Side-chain replacements in a minibinder against D-ribose pyranase

The target was D-ribose pyranase: MKRRGILHPELSAHLARLGHTDTFVIGDCGLPIPPGVARVDLAVTLGVPGFAEVTDSILAEIEVEAAVIAAEAAGSPAGEVLRARFPGAASVAHEEFKQLTAQARFVVRTGETTPFSNVIVRCGVPF

The starting binder was: SSAELAALLIRLARRLIERMEEDGDYDEADVERLEQLIDRVEELVDPRYAEEFGEAFAEFQELKEKHTILYFRQQAARKQQQ

Computed backbone of the complex, before any changes:
Amino acid sequence: MKRRGILHPELSAHLARLGHTDTFVIGDCGLPIPPGVARVDLAVTLGVPGFAEVTDSILAEIEVEAAVIAAEAAGSPAGEVLRARFPGAASVAHEEFKQLTAQARFVVRTGETTPFSNVIVRCGVPF
Amino acid sequence: SSAELAALLIRLARRLIERMEEDGDYDEADVERLEQLIDRVEELVDPRYAEEFGEAFAEFQELKEKHTILYFRQQAARKQQQ
């Protein structure tokens, strides 16, 4: 079996297909996923898996060049988690955030229940 | 010097953003030109020496955030046209 890294086959496949400037979303269990955007649904139950642990596993395997979060995350526990992982993230109102997810190649749905625990990621290159 | 060139490119990028925001109309070519300016600055700026660039470094971080928003807005607009 694999010694480390993401074990989930569909998540691994989606991450492996990402190129420079490709975008994807990691979100809480309540984030609506637009029609036509692939869903990688990891949610087992409310709170499982958490947003932070899923995000850390993904960030160990990809390069990030830009990110977008909801402005409403500021002053909440989601904001602390997001800023620690995406310190240079741009922010927009949550209603616009939801509209911007339509361009993502896929959305990773976690079981996270903390509101606004969502990020749009634009991929960089490791070279 | 690299700092002088970076400051010039940052001013050009700022003017481009201001035009795009003032007109409320963003062009795919303008967003791509902004990205090229940002990439060029990124080649010149070493974050380990951020104080060497002074306030230009903070301006550059803000420009990257604005470019990110404009990029995603343009991608959303293209999707609406399909």
């Amino acid at each position: 079996m694999k010694r480390r890294g993401i074990l989930h086959p569909e998540l691994s496949a989606h991450l492996a297909r990402l190129g420079h400037t490709d975008t994807f979303v990691i979100g809480d269990c309540g984030l609506p996923i637009p029609p036509g955007v692939a869903r990688v649904d990891l949610a087992v139950t409310l709170g499982v898996p958490g947003f932070a642990e899923v995000t850390d596993s993904i960030l160990a395997e990809i390069e990030v060049e830009a990110a977008v979060i909801a402005a409403e995350a500021a002053g909440s526990p989601a904001g602390e988690v997001l800023r620690a992982r995406f310190p240079g993230a741009a922010s927009v109102a949550h209603e616009e955030f939801k509209q911007l997810t339509a361009q993502a190649r896929f959305v990773v749905r976690t079981g996270e229940t903390t509101p606004f625990s969502n990020v749009i990621v634009r991929c960089g290159v490791p070279f | 010097s690299s700092a002088e060139l970076a400051a010039l490119l940052i001013r050009l990028a700022r003017r481009l953003i201001e035009r795009m925001e003032e007109d409320g109309d963003y062009d795919e070519a303008d967003v791509e030109r902004l990205e090229q300016l940002i990439d060029r600055v990124e080649e010149l700026v070493d974050p380990r020496y951020a104080e060497e660039f002074g306030e230009a470094f903070a301006e550059f971080q803000e420009l990257k955030e604005k470019h990110t928003i404009l990029y995603f807005r343009q991608q959303a607009a293209r999707k609406q046209q399909q």

All structures and binding effects here were computed and would need confirming by experiment.

The first mutant combined p.Leu12Arg and p.Arg19His in the binder's first helix, where neither original residue had steady contact with the target. With this pair included, the binder was predicted to underperform the incumbent, the best design so far, which was then the starting binder. The mutant could not be placed reliably on the target, and the original contacts did not explain why.

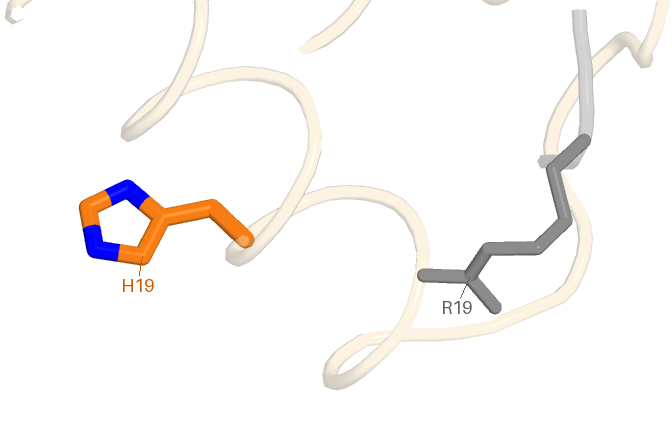
Replacement p.Arg19His is overlaid on the earlier pose, with the old side chain gray and the new one orange; target residues, blue in the close-ups, are too distant to appear here. Here and below, any dashes link polar atoms that lie close in one sampled model; a bond that most other predictions lack is treated as absent in the text.

The next mutant carried p.Glu65Ile and p.Phe72Lys in the third helix. Binder Glu65 had rested against target Ala90, and Phe72 against target Thr23, Val68, Leu100, Ile120 and Arg122. This binder was predicted to bind more weakly than the incumbent. Its placement was uncertain. Lysine probably suited that largely nonpolar patch poorly, especially beside a positive arginine, although either replacement could have contributed.

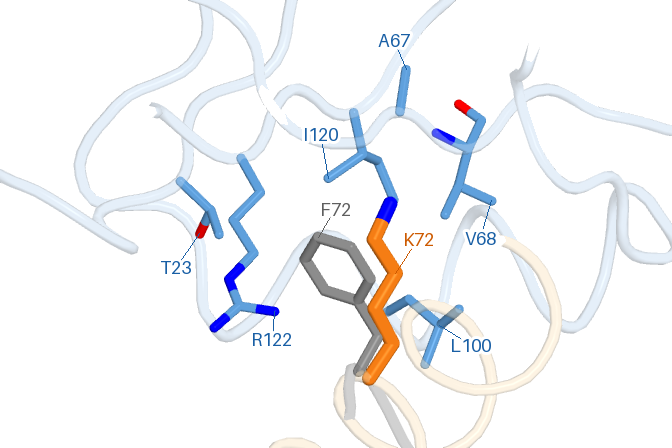
Replacement p.Phe72Lys is overlaid on the earlier pose, among target Thr23, Val68, Leu100, Ile120 and Arg122.

Replacement p.Gln81Ala shortened a residue near the binder's C-terminus that had no lasting target contact. Introducing it left predicted binding about the same. Alanine made no steady contact either, suggesting that this position lay outside the interface. The incumbent stayed.

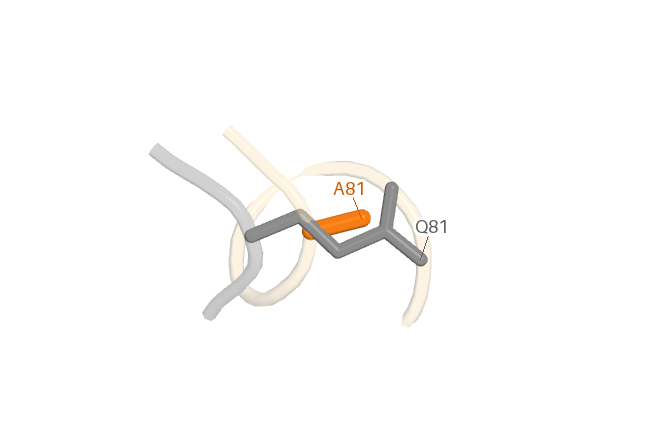
Replacement p.Gln81Ala is shown, with no target residue near enough to draw.

Replacements p.Gln75Thr and p.Ala76Asn came together in the third helix. Binder Gln75 had leaned on target Gln103, while Ala76 grazed Leu100 and Gln103 on the same target helix. The predicted effect on binding was a reduction. No dependable pose emerged. Threonine and asparagine both favor helices less than the residues they replaced, and asparagine brought a polar group toward a leucine, so either may have been costly.

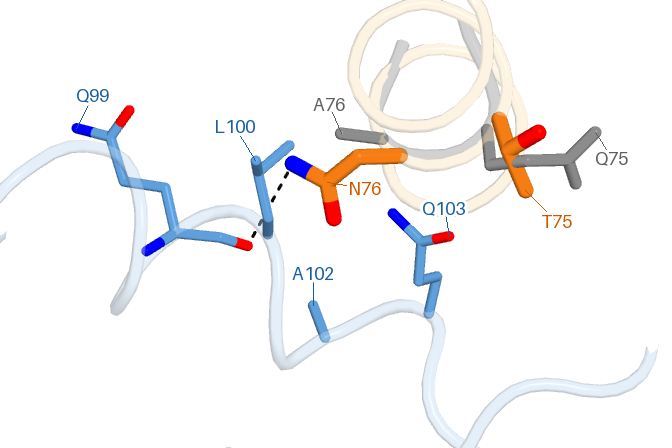
Replacements p.Gln75Thr and p.Ala76Asn are shown with target Gln99, Leu100, Ala102 and Gln103.

Another mutant paired p.Glu35Lys with p.Ile69Met. Binder Glu35, in the second helix, had formed a salt bridge with target Arg122 while lying near the like-charged target Glu65. Binder Ile69 had sat against target Ala90 and Val92. The mutant's predicted affinity decreased, and its position on the target was unresolved. Charge reversal near Arg122 or a more flexible side chain over the small nonpolar patch could have been responsible.

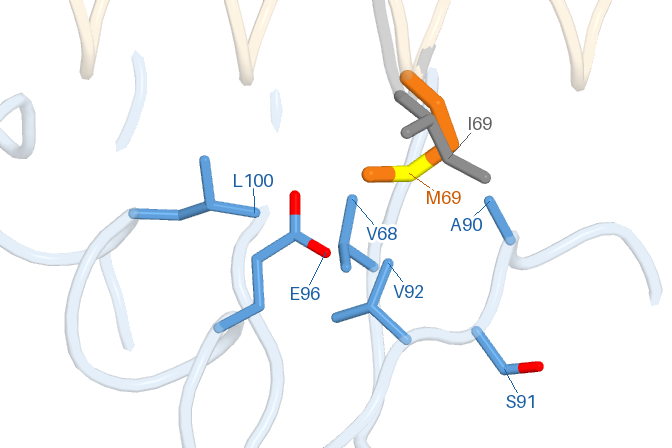
Replacement p.Ile69Met is shown with target Val68, Ala90, Ser91, Val92, Glu96 and Leu100.

Replacement p.His67Met altered a third-helix residue that only brushed target Arg122. With methionine there, the binder was predicted to outbind the incumbent by a wide margin. Met67 itself had no steady target contact, but the binder shifted. In its first helix, Leu12 and Arg15 now met target Glu65, and Arg15 hydrogen-bonded to the backbone of target Phe127. Binder Glu35 left both target Arg122 and the repulsive target Glu65, and binder Thr68 left target Ala66. The benefit was probably indirect, arising from this new seating. The mutant became the incumbent.

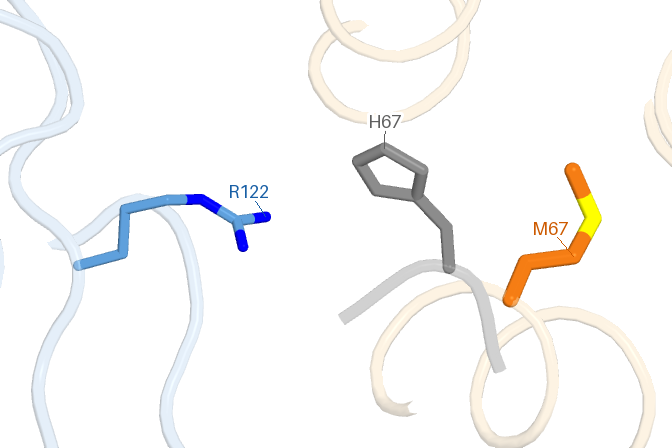
Replacement p.His67Met is shown with target Arg122.

Replacements p.Phe72Asp and p.Arg73Asn followed. Binder Phe72 now lay against target Ala66, Ala67, Val68, Ile120 and Arg122, with its backbone hydrogen-bonded to target Gln103. Binder Arg73 formed a salt bridge with target Glu96. This binder was predicted to bind far more weakly than the incumbent, and it could not be positioned with confidence. Putting a carboxylate into a nonpolar patch while removing an ion pair plausibly explained the loss, though their shares were unknown.

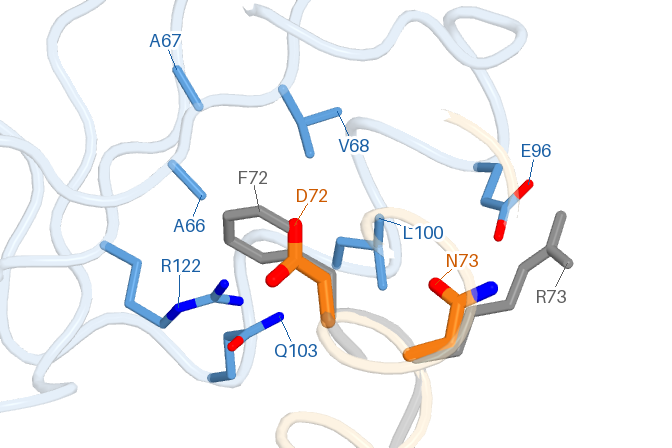
Replacements p.Phe72Asp and p.Arg73Asn are overlaid on the earlier pose, near target Ala66, Val68, Glu96 and Arg122.

The next pair was p.Leu9Tyr and p.Thr68Asn. Binder Leu9, in the first helix, had skimmed the target loop at Pro87 and Gly88, and Thr68, in the third, had contacted target Ala90. Introducing both sharply lowered predicted binding. No reliable arrangement was found. Tyrosine may have crowded the loop, or asparagine may have matched alanine less well than threonine with its methyl group.

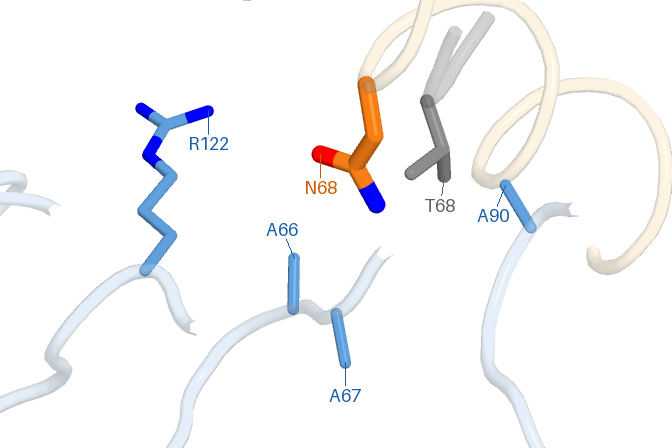
Replacement p.Thr68Asn is shown with target Ala66, Ala67, Ala90 and Arg122.

Replacements p.Leu12Arg and p.Met20Leu both fell in the first helix. Binder Leu12 had been touching target Glu65, whereas Met20 had no persistent target contact. The predicted effect on binding was an improvement. Arg12 lay along target Val64 and Glu65 and hydrogen-bonded to the backbones of target Val64 and Pro87, while Leu20 made no steady contact. Binder Leu9 settled onto target Gly88, and binder Arg19 lost its packing against target Glu65. Arginine's long reach and ability to donate hydrogen bonds probably suited this site, but Leu20 may also have helped. Arg12 had appeared in the first mutant too, so its value may have depended on the shifted pose or its partner replacement. Both replacements entered the incumbent.

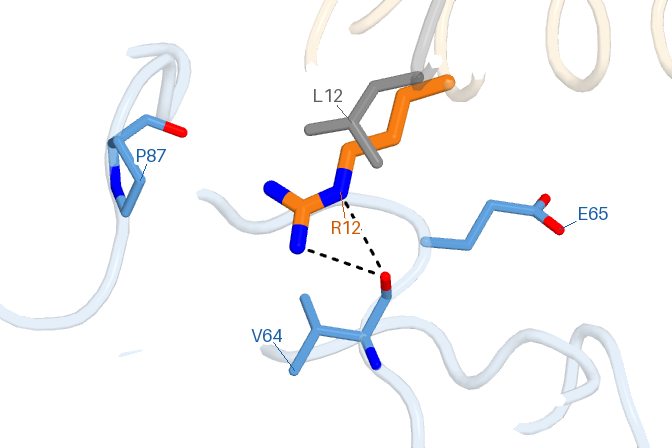
Replacement p.Leu12Arg is shown with target Val64, Glu65 and Pro87.

Replacement p.Tyr71Asp removed a third-helix ring that had rested on target Arg122. The mutant's predicted affinity decreased greatly. Asp71 scarcely reached Arg122, and the first helix also loosened: binder Leu5 and Leu9 left target Pro87 and Gly88, and Arg12 lost its hydrogen bond to target Val64. A broad ring against the arginine apparently mattered more than an opposite charge on a short side chain.

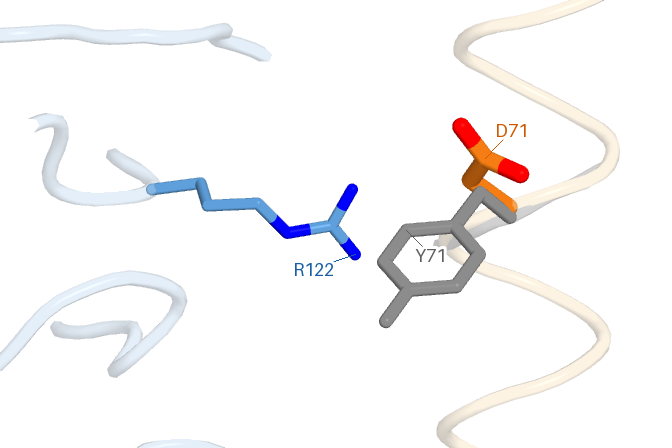
Replacement p.Tyr71Asp is shown with target Arg122.

Replacement p.Glu65Phe changed a binder residue that had contacted target Ala90 and hydrogen-bonded to both the backbone and side chain of target Ser91. With phenylalanine there, the binder was predicted to fall far short of the incumbent. Its pose was uncertain. A bulky ring unable to accept hydrogen bonds probably fitted poorly against this strand.

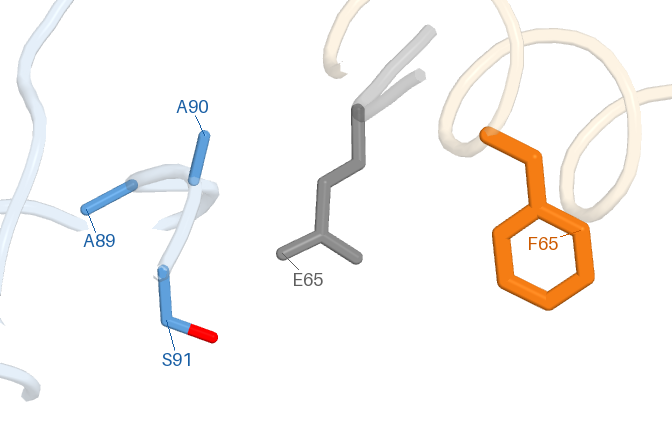
Replacement p.Glu65Phe is overlaid on the earlier pose, beside target Ala89, Ala90 and Ser91.

Replacement p.Arg73Asn was then tried alone, at the residue that formed the salt bridge with target Glu96. This binder was predicted to bind more weakly than the incumbent. Asn73 still hydrogen-bonded to Glu96, and binder Lys79 gained a bond to the backbone of target Gln103. However, binder Glu65 lost its bond to the target Ser91 side chain, Phe72 left target Ala67, and Gln75 lost a bond to target Arg122. A short neutral amide seemed an incomplete substitute for a long positive side chain.

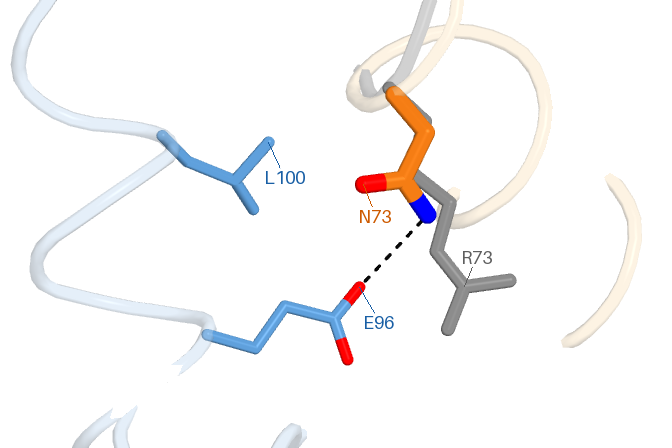
Replacement p.Arg73Asn is shown with target Glu96 and Leu100.

Replacement p.Glu65Asp shortened the binder's acidic residue that lay against target Ala90 and bonded to Ser91. Introducing it left predicted binding essentially intact. Asp65 kept the Ala90 contact but lost the Ser91 bonds, while binder Lys64 bonded to the backbone of target Gly88 and Phe72 reached target Thr23. Either these gains compensated or the Ser91 bonds were dispensable, which suggested that phenylalanine's drawback had been more its bulk or nonpolar character. The incumbent kept glutamate.

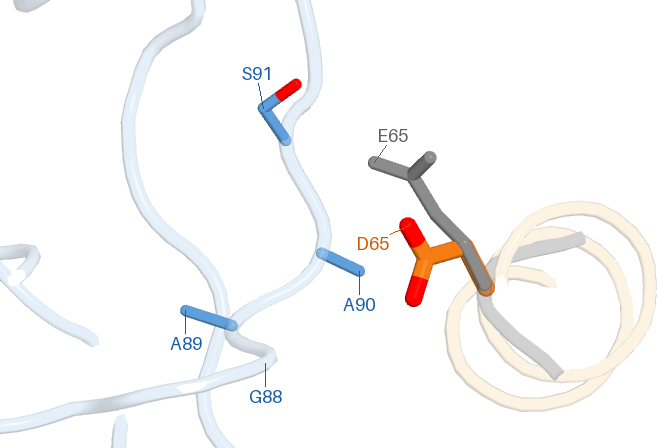
Replacement p.Glu65Asp is shown with target Gly88, Ala89, Ala90 and Ser91.

Replacements p.Arg19His and p.Ala76Leu were combined next. Binder Arg19 had touched target Thr21 and formed a salt bridge with target Glu65, and Ala76 had lain against target Leu100 and Gln103. The predicted effect on binding was an improvement. His19 nestled against target His20, Thr21 and Glu65, hydrogen-bonding to the glutamate, and Leu76 extended its position's contacts to target Ala102. Binder Arg15 gained target His20, Phe72 gained target Thr23, and Lys79 bonded to the backbone of target Gln103, while binder Glu65 lost its bond to the Ser91 side chain. Leucine plausibly covered the target helix better, and histidine may have fitted a site unavailable in the first mutant's setting, but neither was tested alone. Both joined the incumbent.

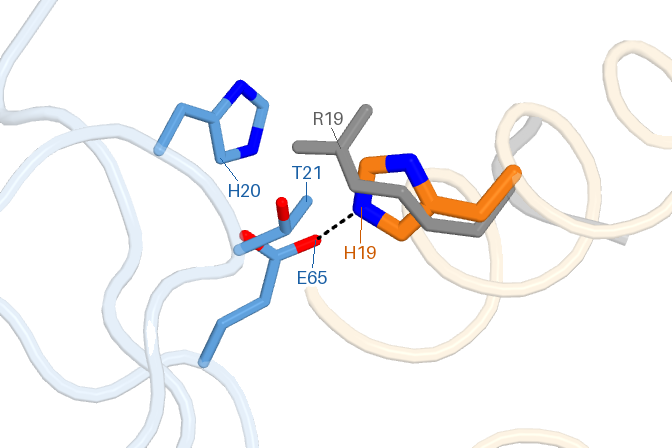
Replacement p.Arg19His is shown with target His20, Thr21 and Glu65.

Another mutant carried p.Arg12Lys and p.Lys79Phe. Binder Arg12 had contacted target Val64 and Glu65 and bonded to the Val64 backbone. Lys79, late in the third helix, had lain on target Gln103 and bonded to the backbones of target Ala102, Gln103 and Ala104. The mutant's predicted affinity dropped steeply. Lys12 held no steady contact, and Phe79 merely rested on Ala102. The binder shifted, regaining some starting contacts, including its Glu35 salt bridge to target Arg122, while Leu9 and Arg15 lost packing against the target. Losing backbone hydrogen bonds at two separate sites probably undermined the pose, though neither replacement could be blamed alone.

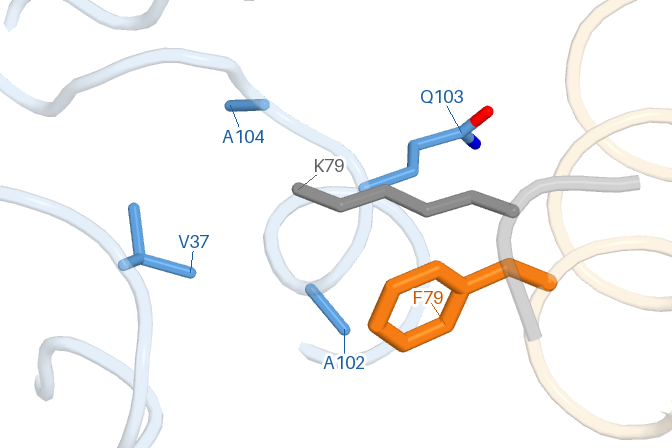
Replacement p.Lys79Phe is shown with target Val37, Ala102, Gln103 and Ala104.

Replacements p.His19Arg and p.Phe72Ala were also tried together. Binder His19 had engaged target His20, Thr21 and Glu65, while Phe72 spanned target Thr23, Ala66, Ala67, Val68, Ile120 and Arg122. With this pair included, the binder was predicted to underperform the incumbent. Arg19 recovered its salt bridge to target Glu65 but did not reach His20, and Ala72 kept only the backbone bond to target Gln103. Binder Gln75 and Lys79 lost bonds to target Arg122 and Gln103, respectively. Emptying the nonpolar patch was a likely cause, although the reversion at position 19 may have contributed.

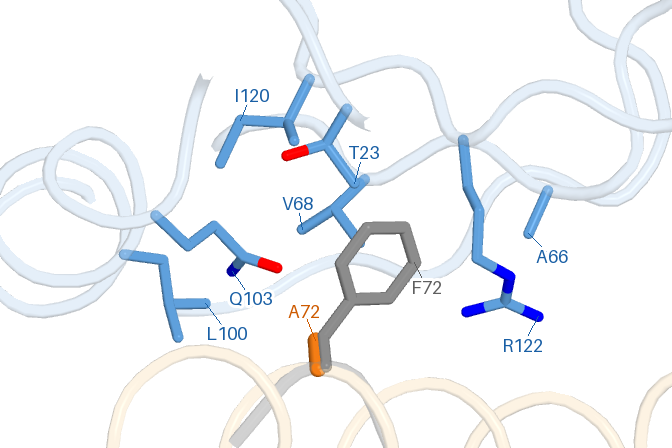
Replacement p.Phe72Ala is shown with target Thr23, Ala66, Val68, Gln103, Ile120 and Arg122.

The best design overall retained p.Leu12Arg, p.Arg19His, p.Met20Leu, p.His67Met and p.Ala76Leu. It was predicted to bind far better than the starting binder, with a confidently modelled interface.

Its sequence was: SSAELAALLIRRARRLIEHLEEDGDYDEADVERLEQLIDRVEELVDPRYAEEFGEAFAEFQELKEKMTILYFRQQLARKQQQ

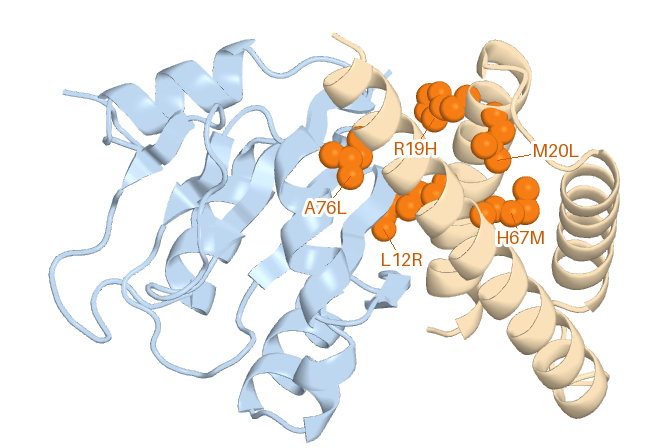
The final complex is shown with the target pale blue, the binder pale orange and the side chains that differ from the start as orange spheres.

The predictions favored a binder whose third helix laid nonpolar side chains on the target: Phe72 in the patch around target Val68 and Ile120, Tyr71 against target Arg122, Thr68 and Ile69 at target Ala90, and Leu76 at target Leu100. Around these they favored polar partners, namely glutamate or aspartate at binder position 65, positive Arg73 opposite target Glu96, Gln75 bonding to target Thr21 and Arg122, and Lys79 donating hydrogen bonds to the target backbone from Ala102 to Ala104. In the first helix, Arg12, Arg15 and His19 gathered around target Glu65, in a pose that followed the introduction of Met67.

The predictions argued against aspartate at binder position 71, a bulky nonpolar ring at 65 and a short neutral residue at 73. Less directly, because the evidence came from paired replacements, they disfavored charged or tiny side chains at 72, asparagine at 76, and giving up Arg12 and Lys79.